# Substitutions in a minibinder against a fungal thioesterase domain

The target is a thioesterase domain-containing protein from the fungal family Omphalotaceae, and the sequence here may be just one domain of it. The site is a helical surface with neighbouring loops, where hydrophobic side chains lie among charged ones.

Target sequence: MAPSKSESDAGSTALTSTYTHSPINGNASNHVKKLLDDQVHIPSRKPEIPLFASSIMDKMVLTEVSISPNAEEPSRVEAKCVMEIVVFEDMMNLANTVHGGAIAYFIDFCSSLALVALDVTQHGDYSLSVSQAINVVFHSPAALGEKIRIINKSVTSGGRSATGRTEIWNLNHRRLVASGVHIKMLPSKAKTKL

Starting binder, 84 residues: SDFRERFRAAKTAEEKLAVLKEKLDEYLANLGGNPSFQEFVLLRFQFFRALDEAKAKGIAISPEIKALAARVEAQMDKIMSKNQ

The two are predicted to dock like this:
């Protein structure tokens, strides 16, 4: 796929921006793509609260957001989002491969964005939720300078819980690095304003 | 949750814009209180989606809504510029 500018909000009366769009593939609406991209690109800029893994977040690129019918039950939809990152020093363990903690972080953060995409597509909003469980299987390594692709899909979302899954692929070696499942829950009582 | 209930009850683009204007005016008035970035990004998404829906239906956009859209984008632009 040739790198080209994806669509812009040039038809909107409101967008005057020093921020330019990266090309984002997939059939999600431009509004959903921008919502997710905003969360990927400005995760750590609040001056009063440093965020975990902000250096990693700054280097991730959102490359796809798609909404499609579920293959087994077409009356339900699933959301997919894909990020890519080139492995750099902050991600490494002592054996010079990507740290297992970084892998767990990708599953935590990136699968959540697929669930956000699902929720805003279906309901026009989403609720802040917390992780209940993260399950990770480590399959093969990724080394400094290699490019990984993080593929996230919503599995289910309902009631007070939601599940996403993630696969992480090494693009240089065309191998599966890791896979995982992320279960999120609404807090027992909503305490934050939206 | 009063906002969330009111927003869910809003059926037309005009109703959605009215509810969102109230919430966004409150948000922008309280920037000194260090309000949630995640809340802002969601409100921005909801607002521009409702605005585009109104335009598609030929609804005239009030000067107040146009001014709000400009303020929302100016705030987003300020956030993004600081991070470069």
């Amino acid at each position: 796929m040739a790198p080209s500018k994806s669509e812009s909000d040039a038809g909107s009366t409101a967008l005057t921006s020093t921020y330019t769009h990266s090309p984002i593939n997939g059939n999600a609406s431009n509004h959903v793509k921008k919502l997710l991209d905003d969360q990927v690109h400005i995760p750590s800029r609040k001056p009063e609260i440093p965020l975990f893994a902000s250096s990693i977040m700054d280097k991730m690129v959102l490359t796809e957001v798609s909404i499609s019918p579920n293959a087994e039950e077409p009356s339900r939809v699933e959301a997919k989002c894909v990020m890519e990152i080139v492995v750099f020093e902050d991600m490494m363990n002592l054996a010079n491969t990507v740290h297992g903690g970084a892998i767990a972080y990708f599953i935590d953060f990136c699968s959540s964005l697929a669930l956000v995409a699902l929720d805003v597509t279906q309901h026009g909003d989403y609720s802040l939720s917390v992780s209940q469980a993260i399950n990770v299987v480590f399959h093969s390594p990724a080394a400094l300078g290699e490019k990984i692709r993080i593929i996230n899909k919503s599995v289910t979302s309902g009631g007070r819980s939601a599940t996403g899954r993630t696969e992480i692929w090494n693009l240089n070696h065309r191998r599966l690095v890791a896979s995982g499942v992320h279960i999120k829950m609404l807090p027992s009582k909503a305490k934050t304003k939206l | 949750s009063d906002f969330r209930e009111r927003f869910r009850a809003a059926k037309t683009a005009e109703e959605k814009l009215a509810v969102l204007k109230e919430k966004l005016d409150e948000y922008l008035a309280n920037l000194g209180g260090n309000p949630s970035f995640q809340e802002f990004v969601l409100l921005r998404f909801q607002f521009f989606r409702a605005l585009d829906e109104a335009k598609a239906k030929g609804i005239a956009i009030s000067p107040e809504i146009k001014a709000l859209a400009a303020r929302v984008e100016a705030q987003m632009d300020k956030i993004m510029s600081k991070n470069q």

All structures and binding outcomes here come from computation, not measurement.

In the starting model, binder helix 3 lies across the target's Leu35, Asp38 and Ile42. Helix 1 reaches the target loop around Asp125, while helix 4 and the tail run toward the target's Arg45. Each variant is made from, and compared with, the best design so far, called the parent.

## Helix 3 and the tail

Does Q38Y strengthen the binding of the binder to the target? No, predicted binding gets far weaker. Gln38, on binder helix 3, only grazes the target's Gln39, Tyr126 and Leu128, yet with tyrosine the binder has no reliable placement. The ring may fit poorly where a flexible amide sits, though such light contacts do not explain so large a loss.

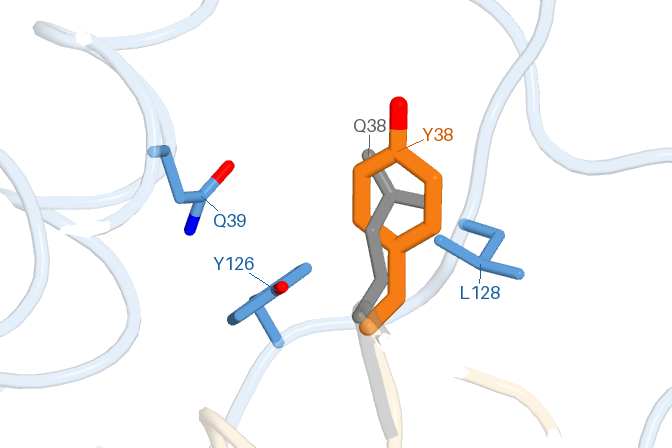
Q38Y laid onto the parent's pose, with the old side chain gray, the new one orange, and target residues Gln39, Tyr126 and Leu128 blue. In every panel, a dashed line is a polar contact in that particular model; the description keeps to bonds found in a majority of the models.

Can you tell me whether N83Y improves or worsens binding? It is predicted to worsen it greatly. Asn83, in the binder's tail, rests against the target's Arg45 and hydrogen-bonds to it. The variant yields no trustworthy complex, perhaps because tyrosine holds its polar group much farther from the backbone than asparagine does.

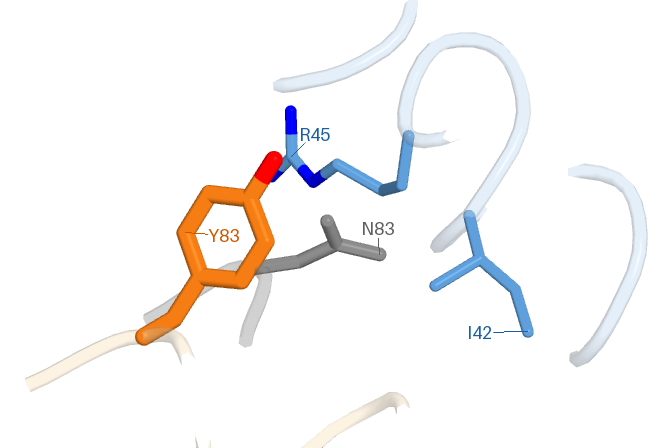
N83Y laid onto the parent's pose, beside target residues Ile42 and Arg45.

Should I expect Q46H to boost binding? No, expect a steep decline. Gln46 on binder helix 3 hydrogen-bonds to the backbone of the target's Gly124, and with histidine the bound arrangement becomes uncertain. Histidine can form hydrogen bonds too, but its shorter, stiffer side chain may not meet this loop at a suitable angle.

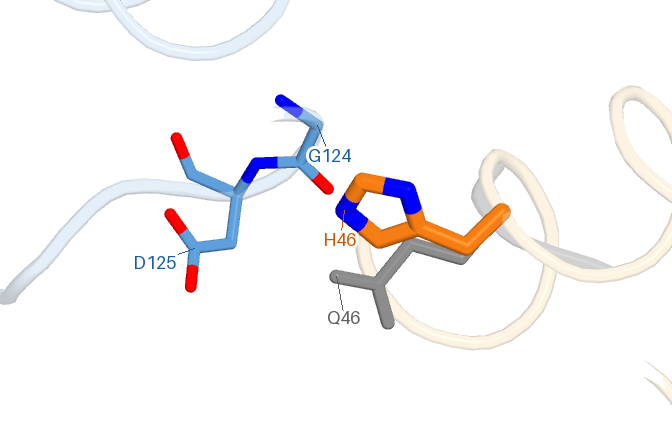
Q46H laid onto the parent's pose, near target residues Gly124 and Asp125.

Is the N83L variant a stronger binder than the parent? No, it is predicted to be much weaker. Leucine is close to asparagine in size but cannot make its side-chain hydrogen bond to the target's Arg45, and again no dependable pose emerges. Together with N83Y, this suggests that the tail position suits something both small and polar. The starting design remains the parent.

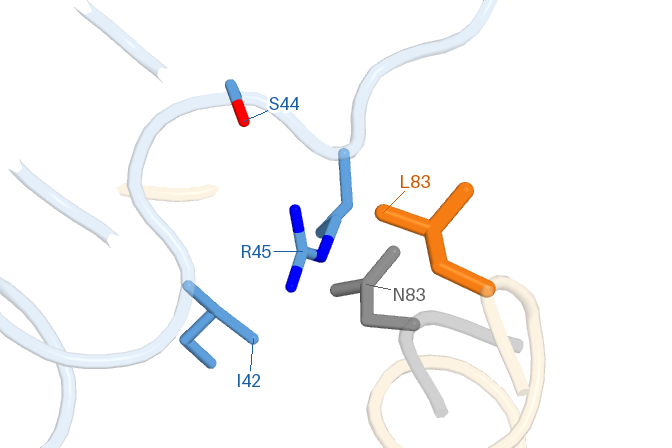
N83L laid onto the parent's pose, with target residues Ile42, Ser44 and Arg45.

## Along the face of helix 3

Does R49Q weaken or strengthen the association with the target? It strengthens the modelled association, and this variant becomes the parent. The binder's Arg49 lies against the target's His31 and hydrogen-bonds to the backbone of Val120, whereas Gln49 only brushes His31. The binder shifts, and its tail gains a salt bridge from Lys82 to the target's Glu48 and a hydrogen bond from Asn83 to the backbone of the target's Ser44. Giving up a long, charged side chain may let the whole binder settle more favorably.

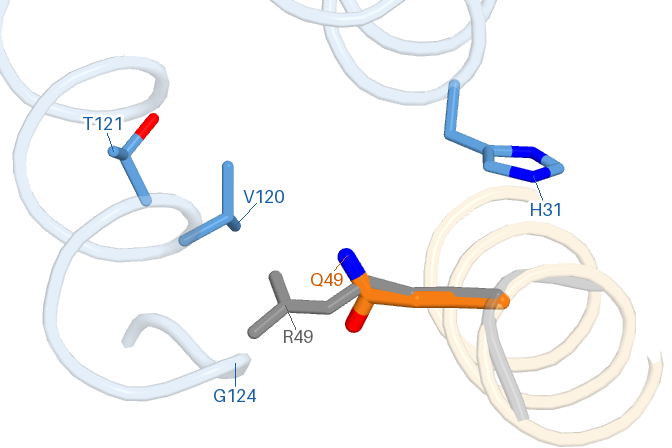
R49Q with target residues His31, Val120, Thr121 and Gly124.

Say we engineer L42H into the binder: gain, loss, or no real change? A large predicted loss. The binder's Leu42 leans on the target's Tyr126. Histidine keeps that contact, reaches Leu128, and hydrogen-bonds to Asp125 and the Tyr126 backbone. However, the pose moves: binder Arg4 loses its own bonds to Asp125 and the Tyr126 backbone, and binder Val41 leaves the target's Leu35. The new polar contacts appear to displace more valuable ones.

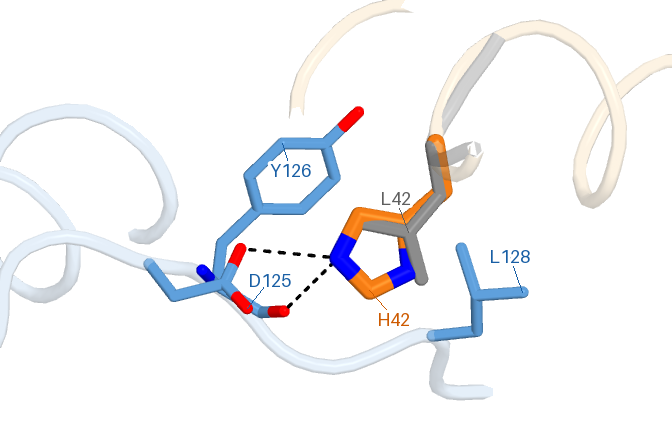
L42H with the parent laid onto the new pose, near target residues Asp125, Tyr126 and Leu128.

Does F45S strengthen binding? No, computed binding gets much weaker. Phe45, midway along binder helix 3, nestles among the target's His31, Val32, Leu35, Val120 and Gly124. With serine, the binder cannot be placed with confidence. A small polar group probably leaves this largely hydrophobic patch uncovered.

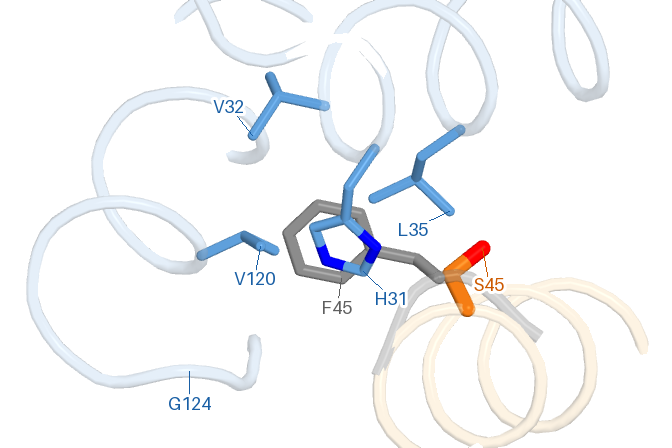
F45S among target residues His31, Val32, Leu35, Val120 and Gly124.

Can you tell me whether F37P improves or worsens binding? It improves predicted binding and is carried forward with R49Q. Like the phenylalanine it replaces, Pro37 touches the target's Ile42 and Lys46. Binder Lys82 trades the target's Glu48 for a salt bridge with Asp58 and comes to rest by Arg45, while binder Arg44 and Asn83 lose their bonds to the target's Asp38 and Ser44, respectively. These mixed changes offer no clear explanation. Proline often suits the first turn of a helix, so it may steady the start of helix 3.

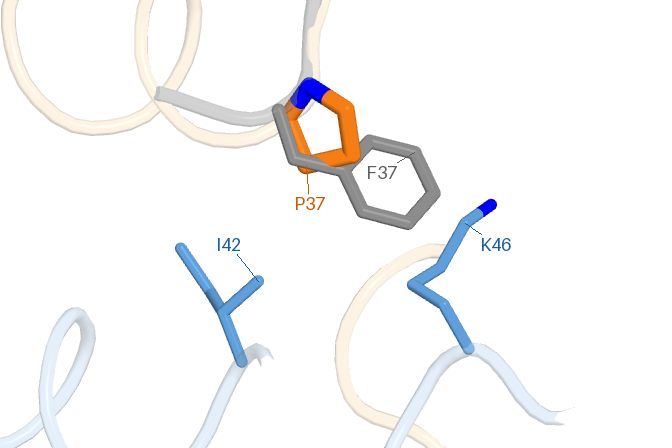
F37P beside target residues Ile42 and Lys46.

Should I expect L42V to boost binding? No, expect a decline. Valine still meets the target's Tyr126, but binder Arg4 loses its hydrogen bond to that residue's backbone, and binder Pro37 parts from the target's Ile42. New packing elsewhere, against the target's Lys34, His123 and Gly124, does not compensate. Since histidine here also disturbs Arg4, leucine's shape may set the right spacing from the target loop.

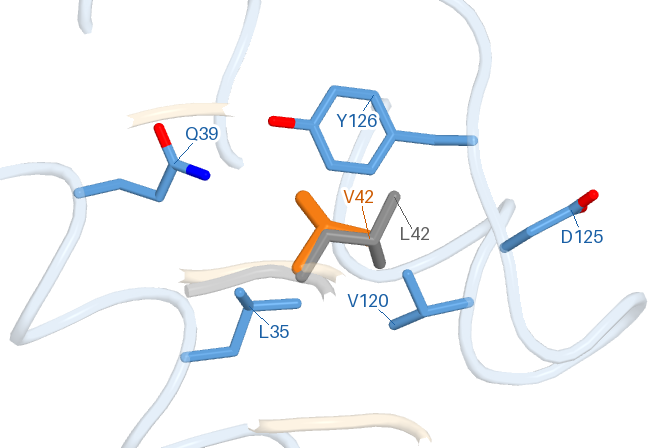
L42V with target residues Leu35, Gln39, Val120, Asp125 and Tyr126.

Is the Q38I variant a stronger binder than the parent? No, it is modelled as far weaker. In this parent, binder Gln38 sits against the target's Ile42, which might seem to invite a hydrophobic partner, yet isoleucine gives no convincing complex. With tyrosine also faring badly, the position seems to prefer a slender, flexible, polar side chain.

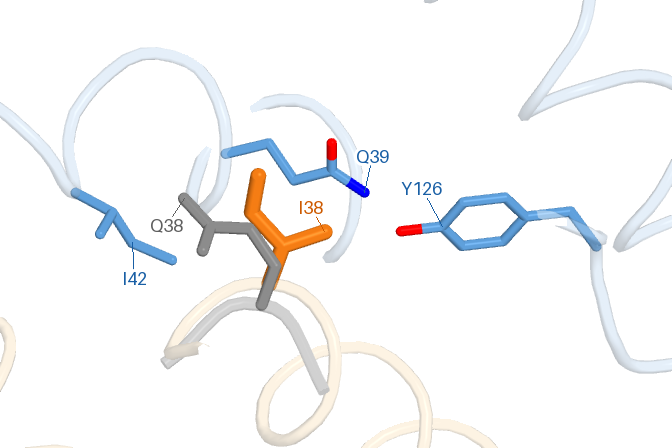
Q38I near target residues Gln39, Ile42 and Tyr126.

## Helix 4, the tail and helix 2

Does M76H weaken or strengthen the association? It is predicted to strengthen it, and it joins R49Q and F37P in the parent. Met76 on binder helix 4 simply rests against the target's Asp38. Histidine keeps that packing and adds a hydrogen bond, and binder Arg44 regains its salt bridge to the same aspartate. A hydrogen-bond donor is plausibly a better neighbour for a carboxylate than nonpolar methionine is.

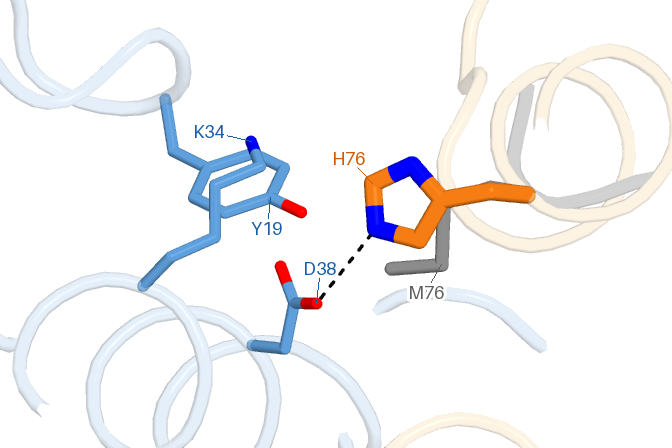
M76H with target residues Tyr19, Lys34 and Asp38.

Say we put K82R into the binder: gain, loss, or no real change? No real change is predicted, so lysine stays. Either residue at this tail position forms a salt bridge with the target's Asp58 and lies against the like-charged Arg45, which suggests that either positive group serves. Elsewhere, binder Arg8 gains a salt bridge to the target's Asp125, and binder Met80 loses touch with the target's Asp38.

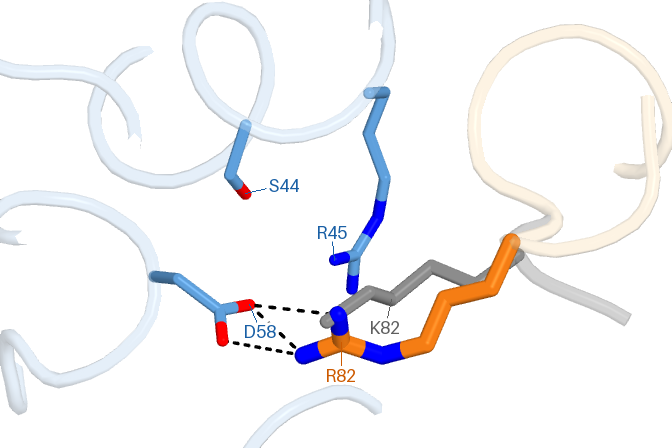
K82R beside target residues Ser44, Arg45 and Asp58.

Does K21R strengthen binding? No, predicted binding stays about the same, and the parent is kept. Neither lysine nor arginine at this position on binder helix 2 makes lasting contact with the target, so the swap has little apparent way to affect the interface.

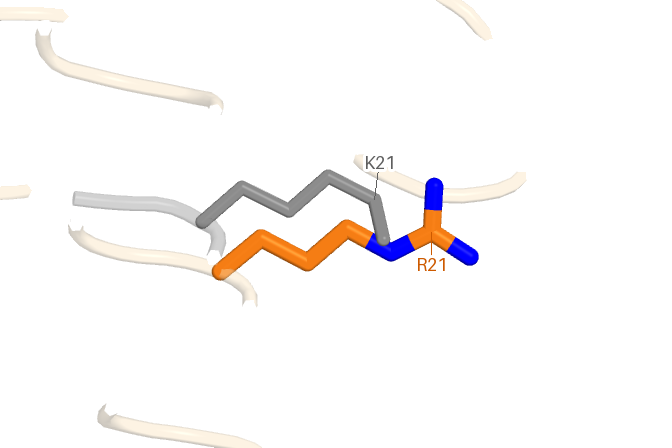
K21R, with no target residue near enough to be drawn.

## The middle of helix 3

Can you tell me whether F45I improves or worsens binding? It worsens computed binding. Isoleucine retains contact with the target's His31 and Leu35 but gives up Val32, Val120 and Gly124. The binder shifts, bringing its Gln49 against the target's His31 and drawing its Met80 off the target's Tyr19. Taken with F45S, this suggests that hydrophobicity alone is not enough, and that the patch needs the breadth of the ring.

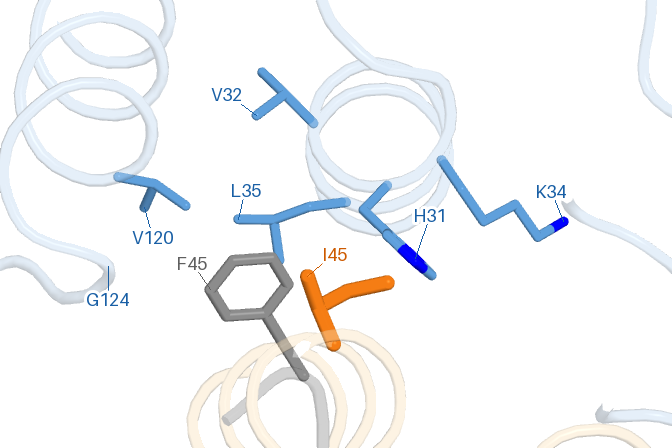
F45I among target residues His31, Val32, Lys34, Leu35, Val120 and Gly124.

Should I expect R44F to boost binding? No, expect a sharp decline. Binder Arg44 forms a salt bridge with the target's Asp38, despite the positive Lys34 nearby. Phenylalanine removes both attraction and repulsion, and leaves the binder's placement unresolved. Because F37P improves the prediction while losing this bridge, the bridge may be only part of the reason; a nonpolar ring among charged groups is probably costly in itself.

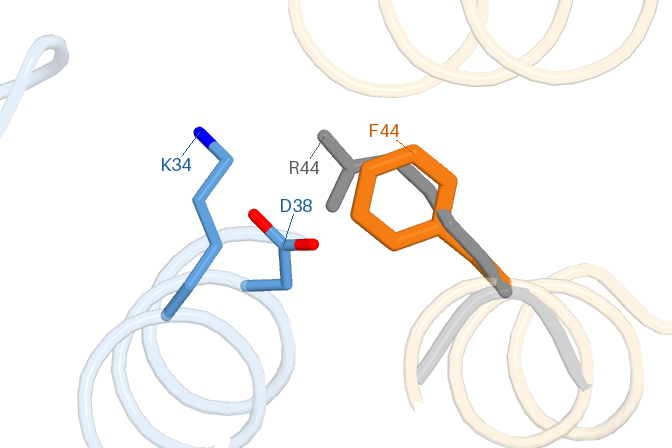
R44F laid onto the parent's pose, beside target residues Lys34 and Asp38.

Is the V41I variant a stronger binder than the parent? No, the two are predicted to be about equivalent, and valine stays. Binder Val41 fits against the target's Leu35, Asp38 and Ile42, and isoleucine also reaches Gln39. Meanwhile, binder Arg4 loses its packing against the target's Ser127, and binder Gln46 loses a hydrogen bond to the target's Asp125. The gain and the losses may cancel.

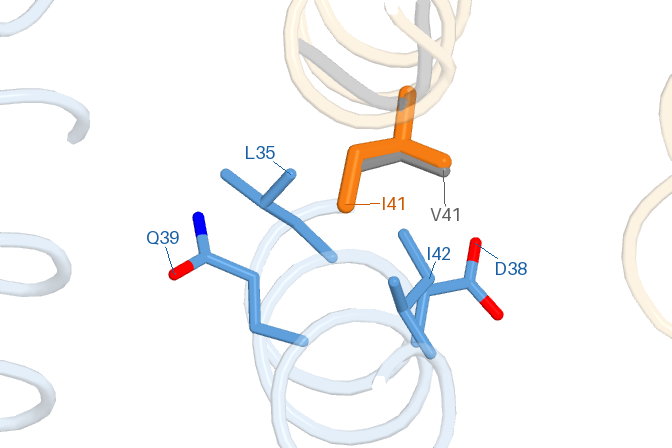
V41I with target residues Leu35, Asp38, Gln39 and Ile42.

## Helix 1

Does F7Y weaken or strengthen the association? In the prediction it does neither, so it is not kept. Both rings merely skim the target's Gly124 from binder helix 1, and the added hydroxyl finds no steady partner on the target. Binder Arg8 gains a salt bridge to the target's Asp125, as it does with K82R, again without evident benefit.

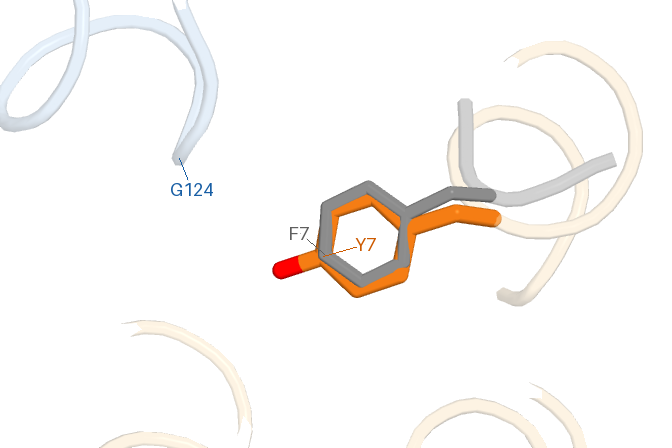
F7Y near target residue Gly124.

Say we engineer E5L into the binder: gain, loss, or no real change? No real change in modelled binding, and the parent stands. Glu5 on binder helix 1 forms a salt bridge with the target's Lys189, whereas leucine makes no persistent contact. The bridge seems to contribute little, as is common for charge pairs exposed to water.

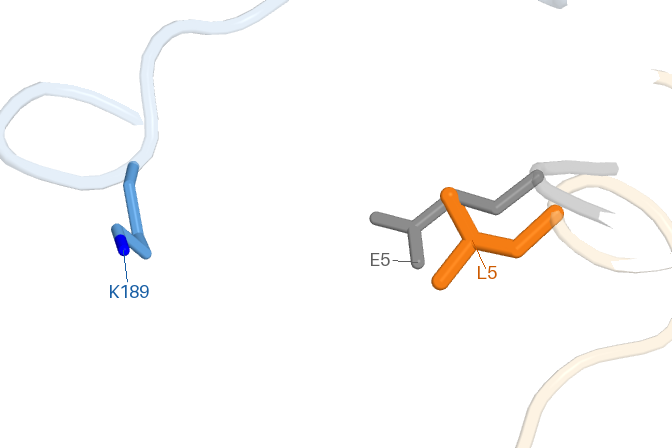
E5L near target residue Lys189.

## The interface as a whole

The best design carries F37P, R49Q and M76H. It is predicted to bind far better than the starting design, and its interface is modelled with confidence.

Final binder: SDFRERFRAAKTAEEKLAVLKEKLDEYLANLGGNPSPQEFVLLRFQFFQALDEAKAKGIAISPEIKALAARVEAQHDKIMSKNQ

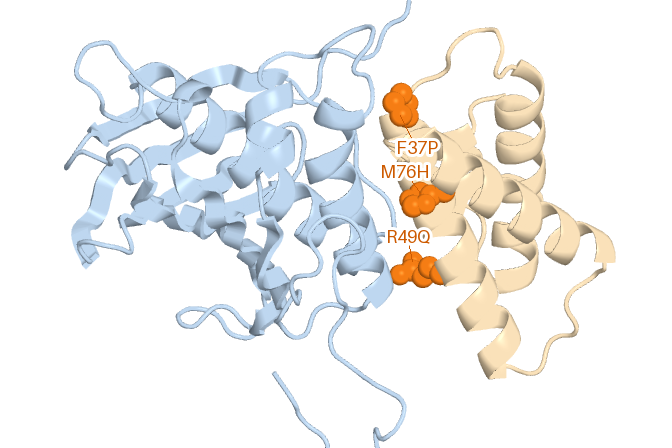
The final complex, with the target pale blue, the binder pale orange, and the side chains that differ from the start as orange spheres.

The predictions favor a hydrophobic centre on binder helix 3: a broad aromatic ring at position 45 for the patch around the target's Leu35 and Val120, leucine at 42 against the target's Tyr126, and valine or isoleucine at 41. Around it they favor well-placed polar groups. Binder Arg44 and His76 engage the target's Asp38, while binder Gln46 and Arg4 hold the target loop from Gly124 to Ser127. Binder Met80 packs broadly around the target's Ile42, although no variant tests it or Arg4 directly.

Toward the edges, the predictions prefer proline at binder position 37 and glutamine at 38 and 49, and they accept lysine or arginine at 82, facing the target's Asp58. Asparagine is favored at 83 in the starting design, though it makes no steady contact in the final model. The substitutions tried at 5, 7 and 21 make little difference.

The predictions argue against shrinking the binder's Phe45, reshaping Leu42, placing histidine at 42 or 46, or putting aliphatic or aromatic bulk at 38, 44 or 83. They also caution against judging a substitution by its own contacts alone, since a residue can gain hydrogen bonds while the design worsens, or lose them while it improves.